The target is the RsbT co-antagonist protein RsbRD N-terminal domain-containing protein from the Bacteroidota/Chlorobiota group.

Target sequence: MLYNRFIRVIEDHAESLTEQWIKEVRTNPSTPSYAKLSKEDLHDMVYDIYSKLGYWVKKEESSLKEIAEHFLLTGRKRAQEGYKLSEVVYANILARVVLWQYITDEGIVSEGIDLNRAFEFSQRLSYFFDKAIYFITVGFESTHIEEHKLREEGGFFDKVFDTFRIWLIRDIS

Starting minibinder sequence: MKKLSEYSDKDMVEIFKKLIKKDPLNQALIDDLAFVFYQLNYSPNPDSDESQESLASVIEFVNQ

Modelled complex:
């Protein structure tokens, strides 16, 4: 895949990307709740996304369901902790912005062949982050549902996935 | 405005860098540039109205 070089570069530099994101969310007026958190707490929020990006952007139904569950649970936890939806969404937007700034600052796109890779990567990245933001929002709306009812057969996760299955798998085909 | 057929691949890389630096979240313009790049390299008529319209959208944005 043409975008695999971009994925590998990001995964190899996940620590630097995480540090840049931490700086942004601590100082950005749109993410005020993040300014009070330790570096260790903030690190855990985004490092897994950068360090395992190839896993998260895969074109497999199993990874799409895991993406939905992961970000739904993240959004639910942030809602329970009293975060505003807007700042959690903005923190995720910043994760994509930081990633692109890193790519351009490091000179990874220098020739026409790199540009085709960048275009394919941009579409995959956009689709991943759009799904993440959507499921974070679903998570914020789920706080009235008891924890044990989330994962049961035919429960909340199954209903959410079945409802959006066509949209979730369209990118695969 | 300069016709698409007069641009090089290097010109397209520089336009891309400017676009990402100015607004890396503007997927619509990134997609427009991807279309323009494909037209430049693979179309028998890169100076079509459709190609010129997409090029104009990107160029106007990055030069604001």
């Amino acid at each position: 895949m043409l975008y695999n070089r971009f994925i590998r570069v990001i995964e190899d530099h996940a620590e630097s990307l995480t540090e840049q994101w931490i700086k942004e969310v601590r100082t950005n007026p749109s993410t005020p709740s993040y300014a009070k958190l330790s570096k260790e707490d903030l690190h855990d929020m985004v490092y897994d996304i950068y360090s395992k990006l190839g896993y998260w952007v895969k074109k497999e139904e199993s990874s799409l369901k895991e993406i939905a569950e992961h970000f739904l649970l993240t959004g639910r936890k942030r809602a329970q902790e009293g975060y505003k939806l807007s700042e959690v969404v903005y923190a995720n937007i910043l994760a994509r912005v930081v990633l692109w700034q890193y790519i351009t600052d490091e000179g990874i796109v220098s020739e026409g062949i790199d540009l085709n890779r960048a275009f394919e990567f941009s579409q995959r990245l956009s689709y991943f982050f759009d799904k993440a933001i959507y499921f974070i929002t679903v998570g914020f709306e789920s706080t009235h549902i008891e924890e044990h009812k989330l994962r049961e057969e035919g429960g909340f996760f199954d209903k959410v996935f079945d409802t959006f299955r066509i949209w979730l798998i369209r990118d695969i085909s | 405005m300069k016709k698409l057929s007069e641009y090089s691949d290097k010109d397209m890389v520089e336009i891309f860098k400017k676009l990402i630096k100015k607004d890396p979240l503007n997927q619509a313009l990134i997609d427009d540039l991807a279309f323009v790049f494909y037209q430049l390299n693979y179309s028998p008529n890169p100076d079509s109205d459709e190609s010129q319209e997409s090029l104009a959208s990107v160029i106007e944005f990055v030069n604001q």

All structures and outcomes here come from computation, not from experiment.

Round 1. Does swapping the binder's lysine 17 to arginine affect predicted binding?

Result: It doesn't appear to. Lys17, in the first helix, only grazes the target's Val109. Arginine hydrogen-bonds to the backbone of target Thr104, but binder Val13 loses contact with Val109, which may offset the gain. The starting design remains the current lead, the design each swap is made in and compared with.

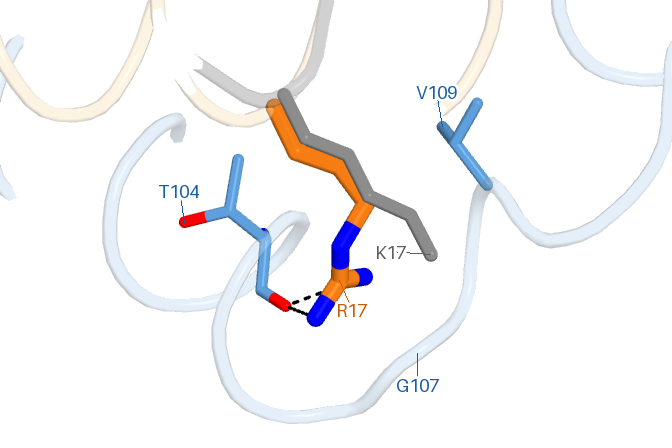
Lysine 17 to arginine near target Thr104 and Val109, with the old side chain gray, the new one orange and target residues blue. Throughout, dashed lines are the polar contacts of just the one model drawn; the discussion ignores those that don't recur across predictions.

Round 2. Is predicted binding gained or reduced with isoleucine 30 to phenylalanine?

Result: Reduced. Ile30, in the second helix, rests against the target's Phe119. The larger ring meets target Trp100 and Ser122 instead, apparently a poor exchange for that hydrophobic contact.

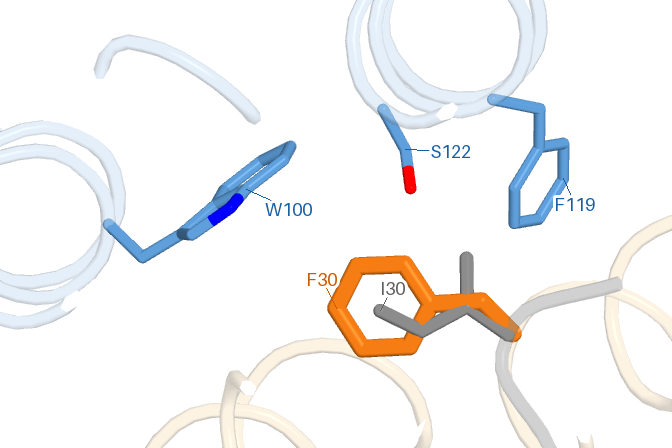
Isoleucine 30 to phenylalanine, with target Trp100, Phe119 and Ser122.

Round 3. Briefly: phenylalanine 37 to tryptophan and binding?

Result: No clear effect is predicted. Phe37, in the second helix, lies against the target's Gly112, Leu115, Asn116 and Phe119. Tryptophan reaches the same residues and hydrogen-bonds to Asn116, so either ring seems to fit. The current lead keeps phenylalanine.

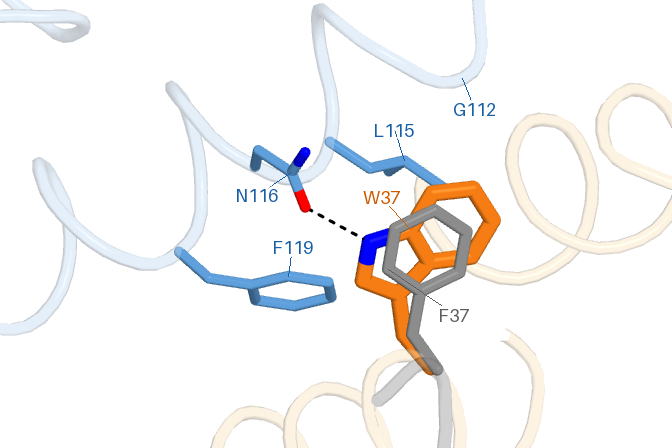
Phenylalanine 37 to tryptophan, with target Gly112, Leu115, Asn116 and Phe119.

Round 4. Would phenylalanine 16 to tryptophan disrupt binding?

Result: Yes, predicted binding suffers. Phe16, in the first helix, sits among the target's hydrophobic Trp100, Val109, Leu115, Ala118 and Phe119. Tryptophan keeps these partners, but target Thr104 now touches binder Lys17 in place of Ile20. The extra bulk may shift the helix.

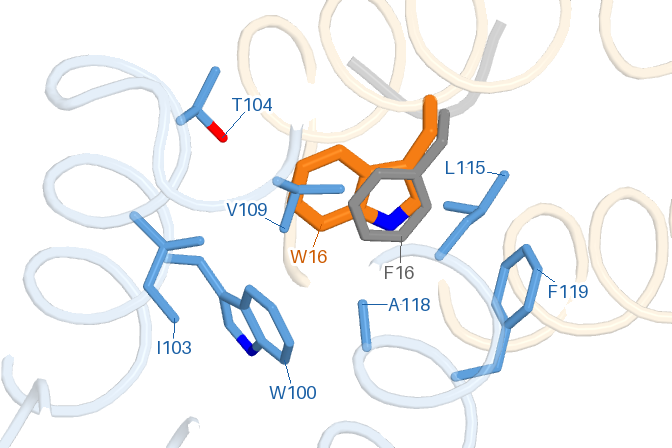
Phenylalanine 16 to tryptophan, with target Trp100, Thr104, Val109, Leu115 and Phe119.

Round 5. Is the aspartate 31 to tyrosine variant a weaker or stronger partner for the target?

Result: Weaker, the prediction suggests. Asp31, in the second helix, brushes the target's Gln123, while tyrosine finds no lasting partner. A short carboxylate may suit that neighbouring amide better than a large ring does.

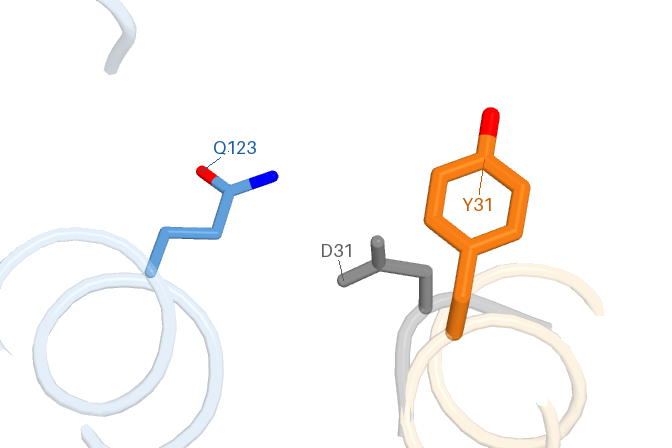
Aspartate 31 to tyrosine, with target Gln123.

Round 6. Quick check on aspartate 31 to glycine: gain, loss, or wash?

Result: A predicted loss. Glycine also gives up the light touch on target Gln123, and it tends to loosen helices. With both a larger and a smaller residue faring worse, aspartate itself probably contributes something.

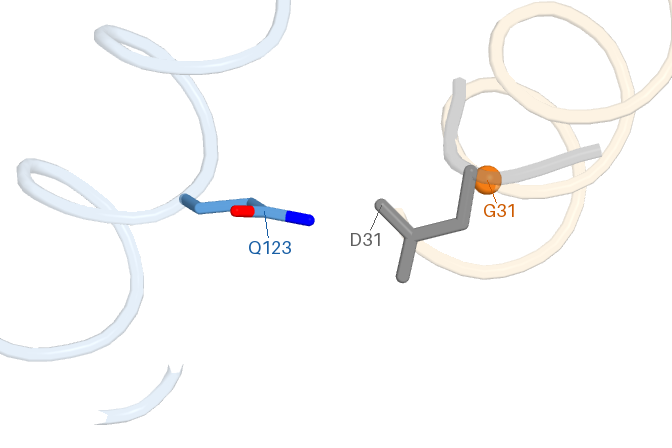
Aspartate 31 to glycine, with target Gln123.

Round 7. Does phenylalanine 16 to leucine affect how the binder binds?

Result: It seems to: predicted binding weakens sharply. The variant cannot be placed reliably on the target, so its contacts are unknown. Leucine may underfill the hydrophobic site between target Trp100 and Phe119 that tryptophan seems to crowd.

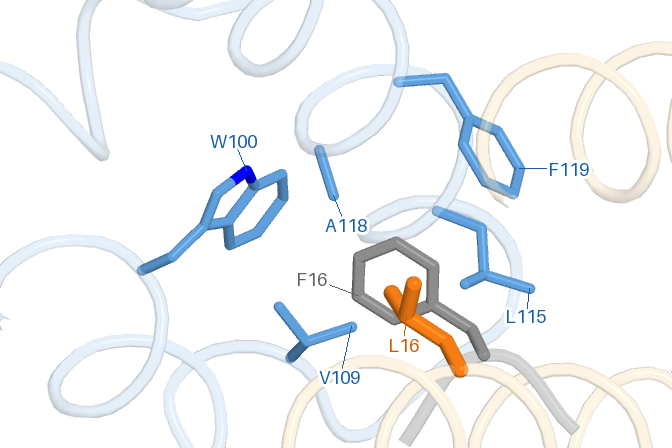
Phenylalanine 16 to leucine, with target Trp100, Val109, Leu115, Ala118 and Phe119.

Round 8. Is predicted binding gained or reduced with leucine 33 to valine?

Result: Greatly reduced. Both side chains touch the target's Phe119 from the second helix, so the contacts alone don't explain the drop. Valine is shorter and less at home in a helix, which could loosen the fit.

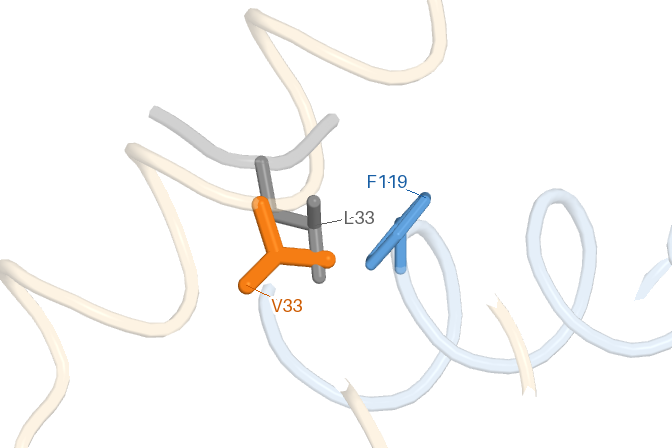
Leucine 33 to valine, with target Phe119.

Round 9. Briefly: leucine 25 to methionine and binding?

Result: The swap is predicted to impair it. Leu25, in the loop between the first two helices, nestles against the target's Ile93, Arg96 and Val97. Methionine does too, and binder Gln27 gains a hydrogen bond to Arg96. Leucine's compact, branched shape may simply fit better than a flexible chain.

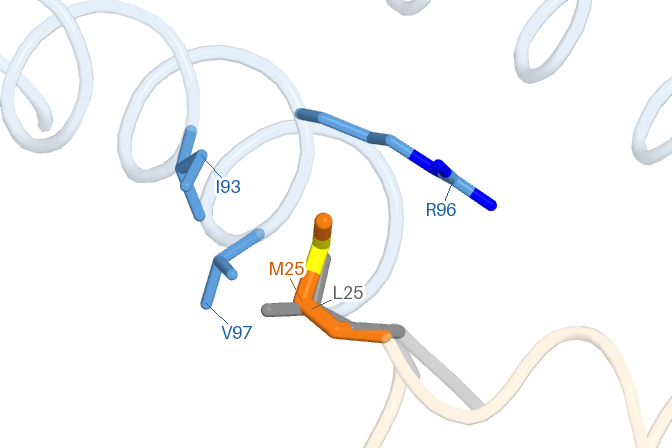
Leucine 25 to methionine, with target Ile93, Arg96 and Val97.

Round 10. Would glutamine 27 to methionine disrupt binding?

Result: Yes, modelled binding falls. Gln27, early in the second helix, touches the target's Ser122 and Ser126 and hydrogen-bonds to Ser122. Methionine retains only the Ser126 contact, and lacks the amide that pairs well with a serine hydroxyl.

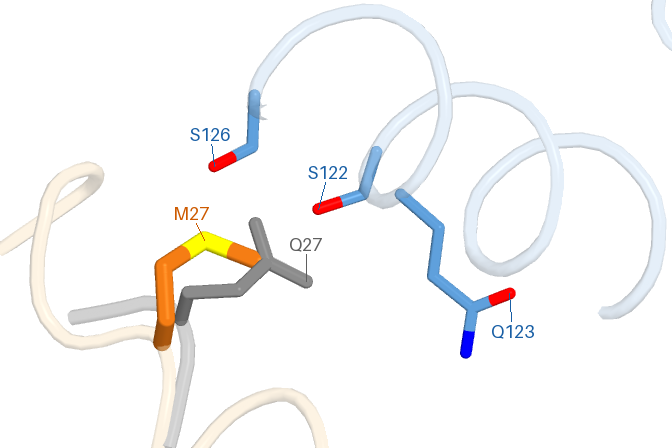
Glutamine 27 to methionine, with target Ser122, Gln123 and Ser126.

Round 11. Is the proline 24 to leucine variant a weaker or stronger partner?

Result: Much weaker, by prediction. Pro24 presses against the target's Val97 and Trp100, whereas the leucine variant settles into no trustworthy binding position. Proline's rigid ring probably both suits the flat tryptophan and shapes the loop carrying binder Leu25.

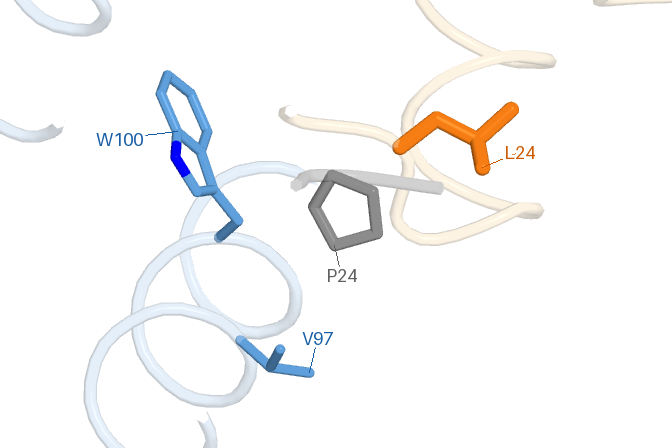
Proline 24 to leucine, with the variant laid onto the earlier design's pose beside target Val97 and Trp100.

Round 12. Quick check on glutamine 27 to arginine: gain, loss, or wash?

Result: A computed loss. Arginine hydrogen-bonds to the target's Ser126 but abandons Ser122. Like methionine, it misses the Ser122 hydrogen bond, which suggests that the particular partner matters more than polarity alone.

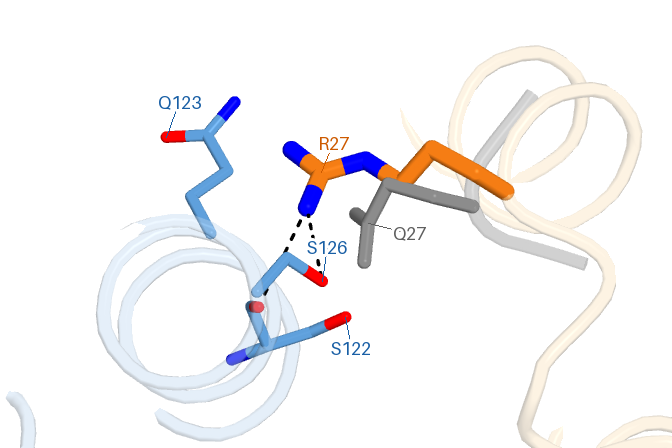
Glutamine 27 to arginine, with target Ser122, Gln123 and Ser126.

Round 13. Does leucine 29 to lysine affect how the binder binds?

Result: It seems to: predicted binding improves. Neither side chain at this second-helix position holds any contact with the target, so contacts don't explain the gain. If the position is exposed to water, a charged residue may suit it better. This variant becomes the current lead.

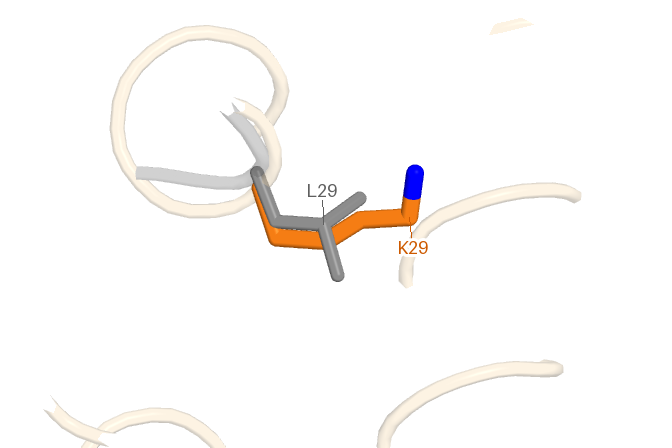
Leucine 29 to lysine, with no target residue near enough to draw.

Round 14. Is predicted binding gained or reduced with valine 62 to isoleucine?

Result: Gained. Position 62, in the third helix, has no lasting target contact before or after. Binder Val13, however, regains a contact with target Leu115 seen in the starting design. The slightly larger side chain may act indirectly, by firming up the binder's fold. The current lead now carries Lys29 and Ile62.

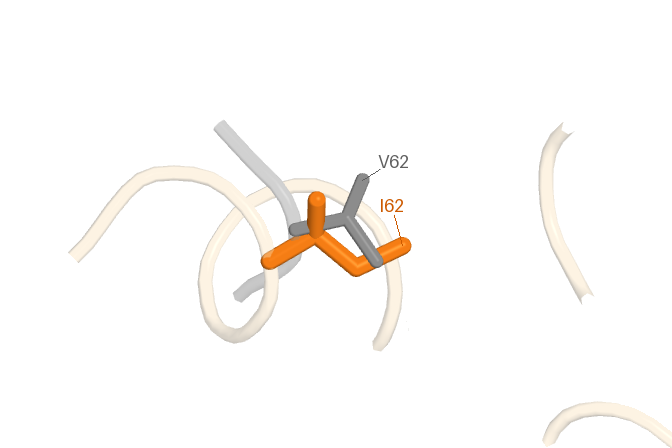
Valine 62 to isoleucine, with no target residue near enough to draw.

Round 15. Briefly: alanine 34 to isoleucine and binding?

Result: The swap is predicted to impair it severely. Ala34, in the second helix, tucks against the target's Phe119. With isoleucine, no dependable arrangement of the complex emerges. There is probably too little room for a branched side chain so close to that ring.

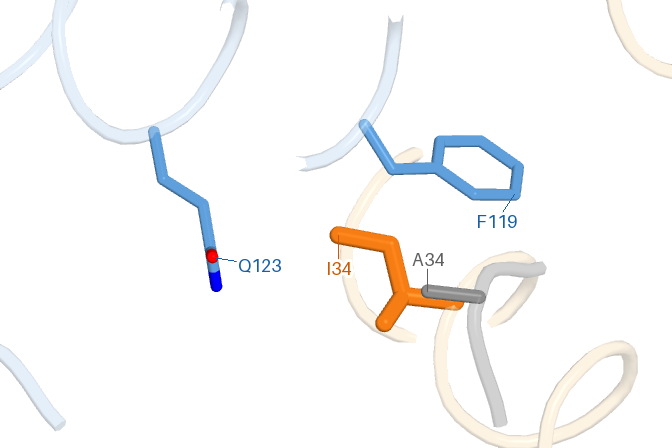
Alanine 34 to isoleucine, with target Phe119 and Gln123.

Round 16. Would leucine 25 to phenylalanine disrupt binding?

Result: Yes, badly, according to the prediction. The ring still meets the target's Ile93, Arg96 and Val97, but binder Pro24 loses target Val97, and binder Gln27 trades target Ser126 for Gln123. The bulk seems to displace the loop, another sign that this patch prefers leucine's shape.

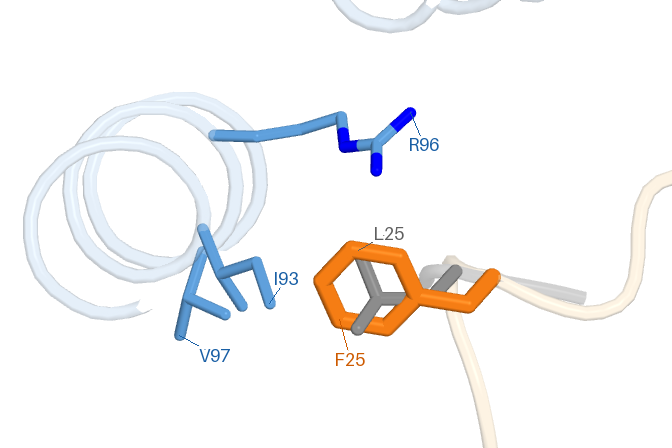
Leucine 25 to phenylalanine, with target Ile93, Arg96 and Val97.

Round 17. Made in the current lead, is the phenylalanine 16 to tryptophan variant a weaker or stronger partner?

Result: Far weaker, the modelling indicates. Tryptophan again keeps phenylalanine's hydrophobic partners, while binder Gln27 switches from resting against target Ser126 to hydrogen-bonding with it. These contacts hardly account for so large a drop, though crowding remains plausible.

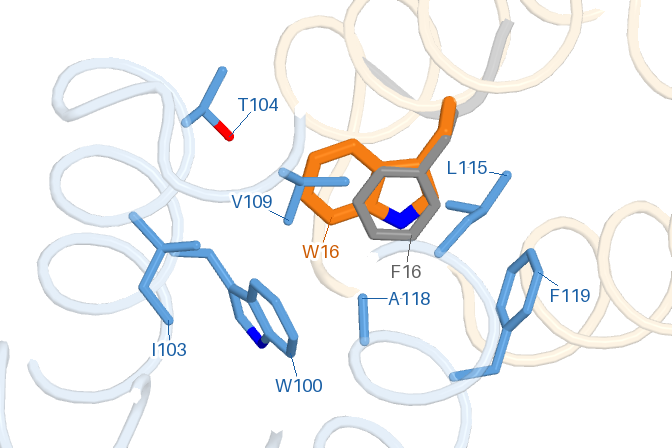
Phenylalanine 16 to tryptophan, with target Trp100, Val109, Leu115, Ala118 and Phe119.

Round 18. Quick check on alanine 34 to methionine: gain, loss, or wash?

Result: A predicted loss. Methionine keeps the contact with target Phe119 and reaches Gln123, while binder Tyr38 gains a hydrogen bond to target Asn116. Added contacts evidently don't guarantee a better design. Flexible methionine may cope with a tight space better than isoleucine, yet still less well than alanine.

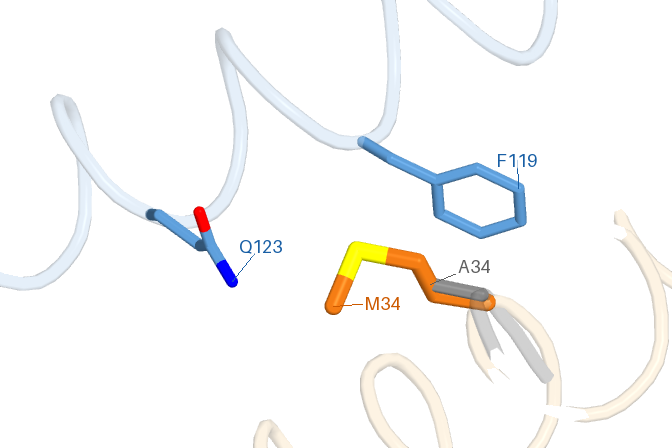
Alanine 34 to methionine, with target Phe119 and Gln123.

Round 19. Does glutamine 27 to methionine affect binding when made in the current lead?

Result: It seems to: predicted binding weakens greatly. This time methionine touches both Ser122 and Ser126 of the target, but the hydrogen bond to Ser122 is gone. That missing bond, common to every swap at this position, is the likeliest cause.

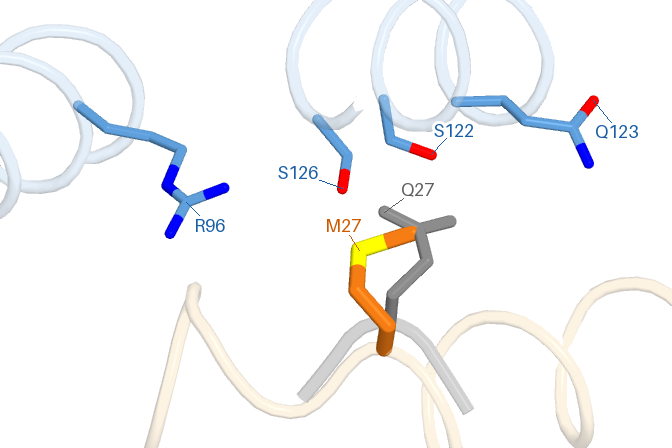
Glutamine 27 to methionine, with target Arg96, Ser122, Gln123 and Ser126.

The best design overall comes from round 14 and carries leucine 29 to lysine and valine 62 to isoleucine. It is predicted to bind far better than the start, with a confidently modelled interface in which binder Asp9 also touches target Gly112 and binder Asp31 hydrogen-bonds to target Gln123.

Final sequence: MKKLSEYSDKDMVEIFKKLIKKDPLNQAKIDDLAFVFYQLNYSPNPDSDESQESLASVIEFINQ

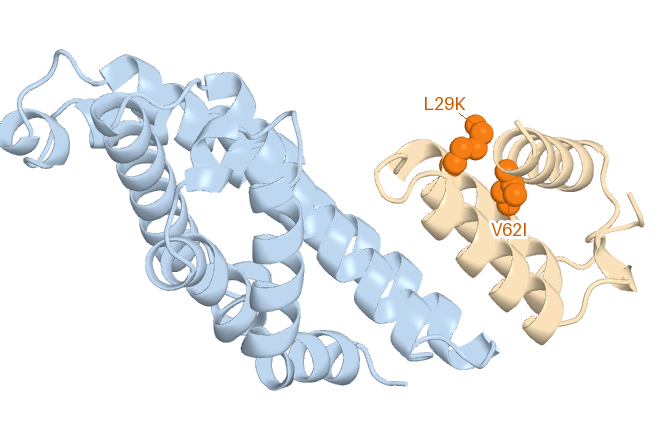
The final complex, with the target pale blue, the binder pale orange and the changed side chains, Lys29 and Ile62, as orange spheres.

For this target, the predictions favor closely fitted hydrophobic side chains around its Trp100, Leu115 and Phe119. On the binder, that means phenylalanine at 16, flanked by Val13 and Ile20, with Ile30, Leu33, a small Ala34 and an aromatic ring at 37 gathered around target Phe119. In the binder's loop, they favor rigid Pro24 against target Val97 and Trp100, and Leu25 against target Ile93, Arg96 and Val97. The polar edge is best served by Gln27 bonding to target Ser122 and Asp31 facing target Gln123.

The predictions argue against adding bulk at binder positions 16, 25, 30 and 34, trimming 16 or 33, and replacing Pro24, Gln27 or Asp31. They favor keeping this binding face intact and adjusting positions outside it, where Lys29 and Ile62 bring the only predicted gains.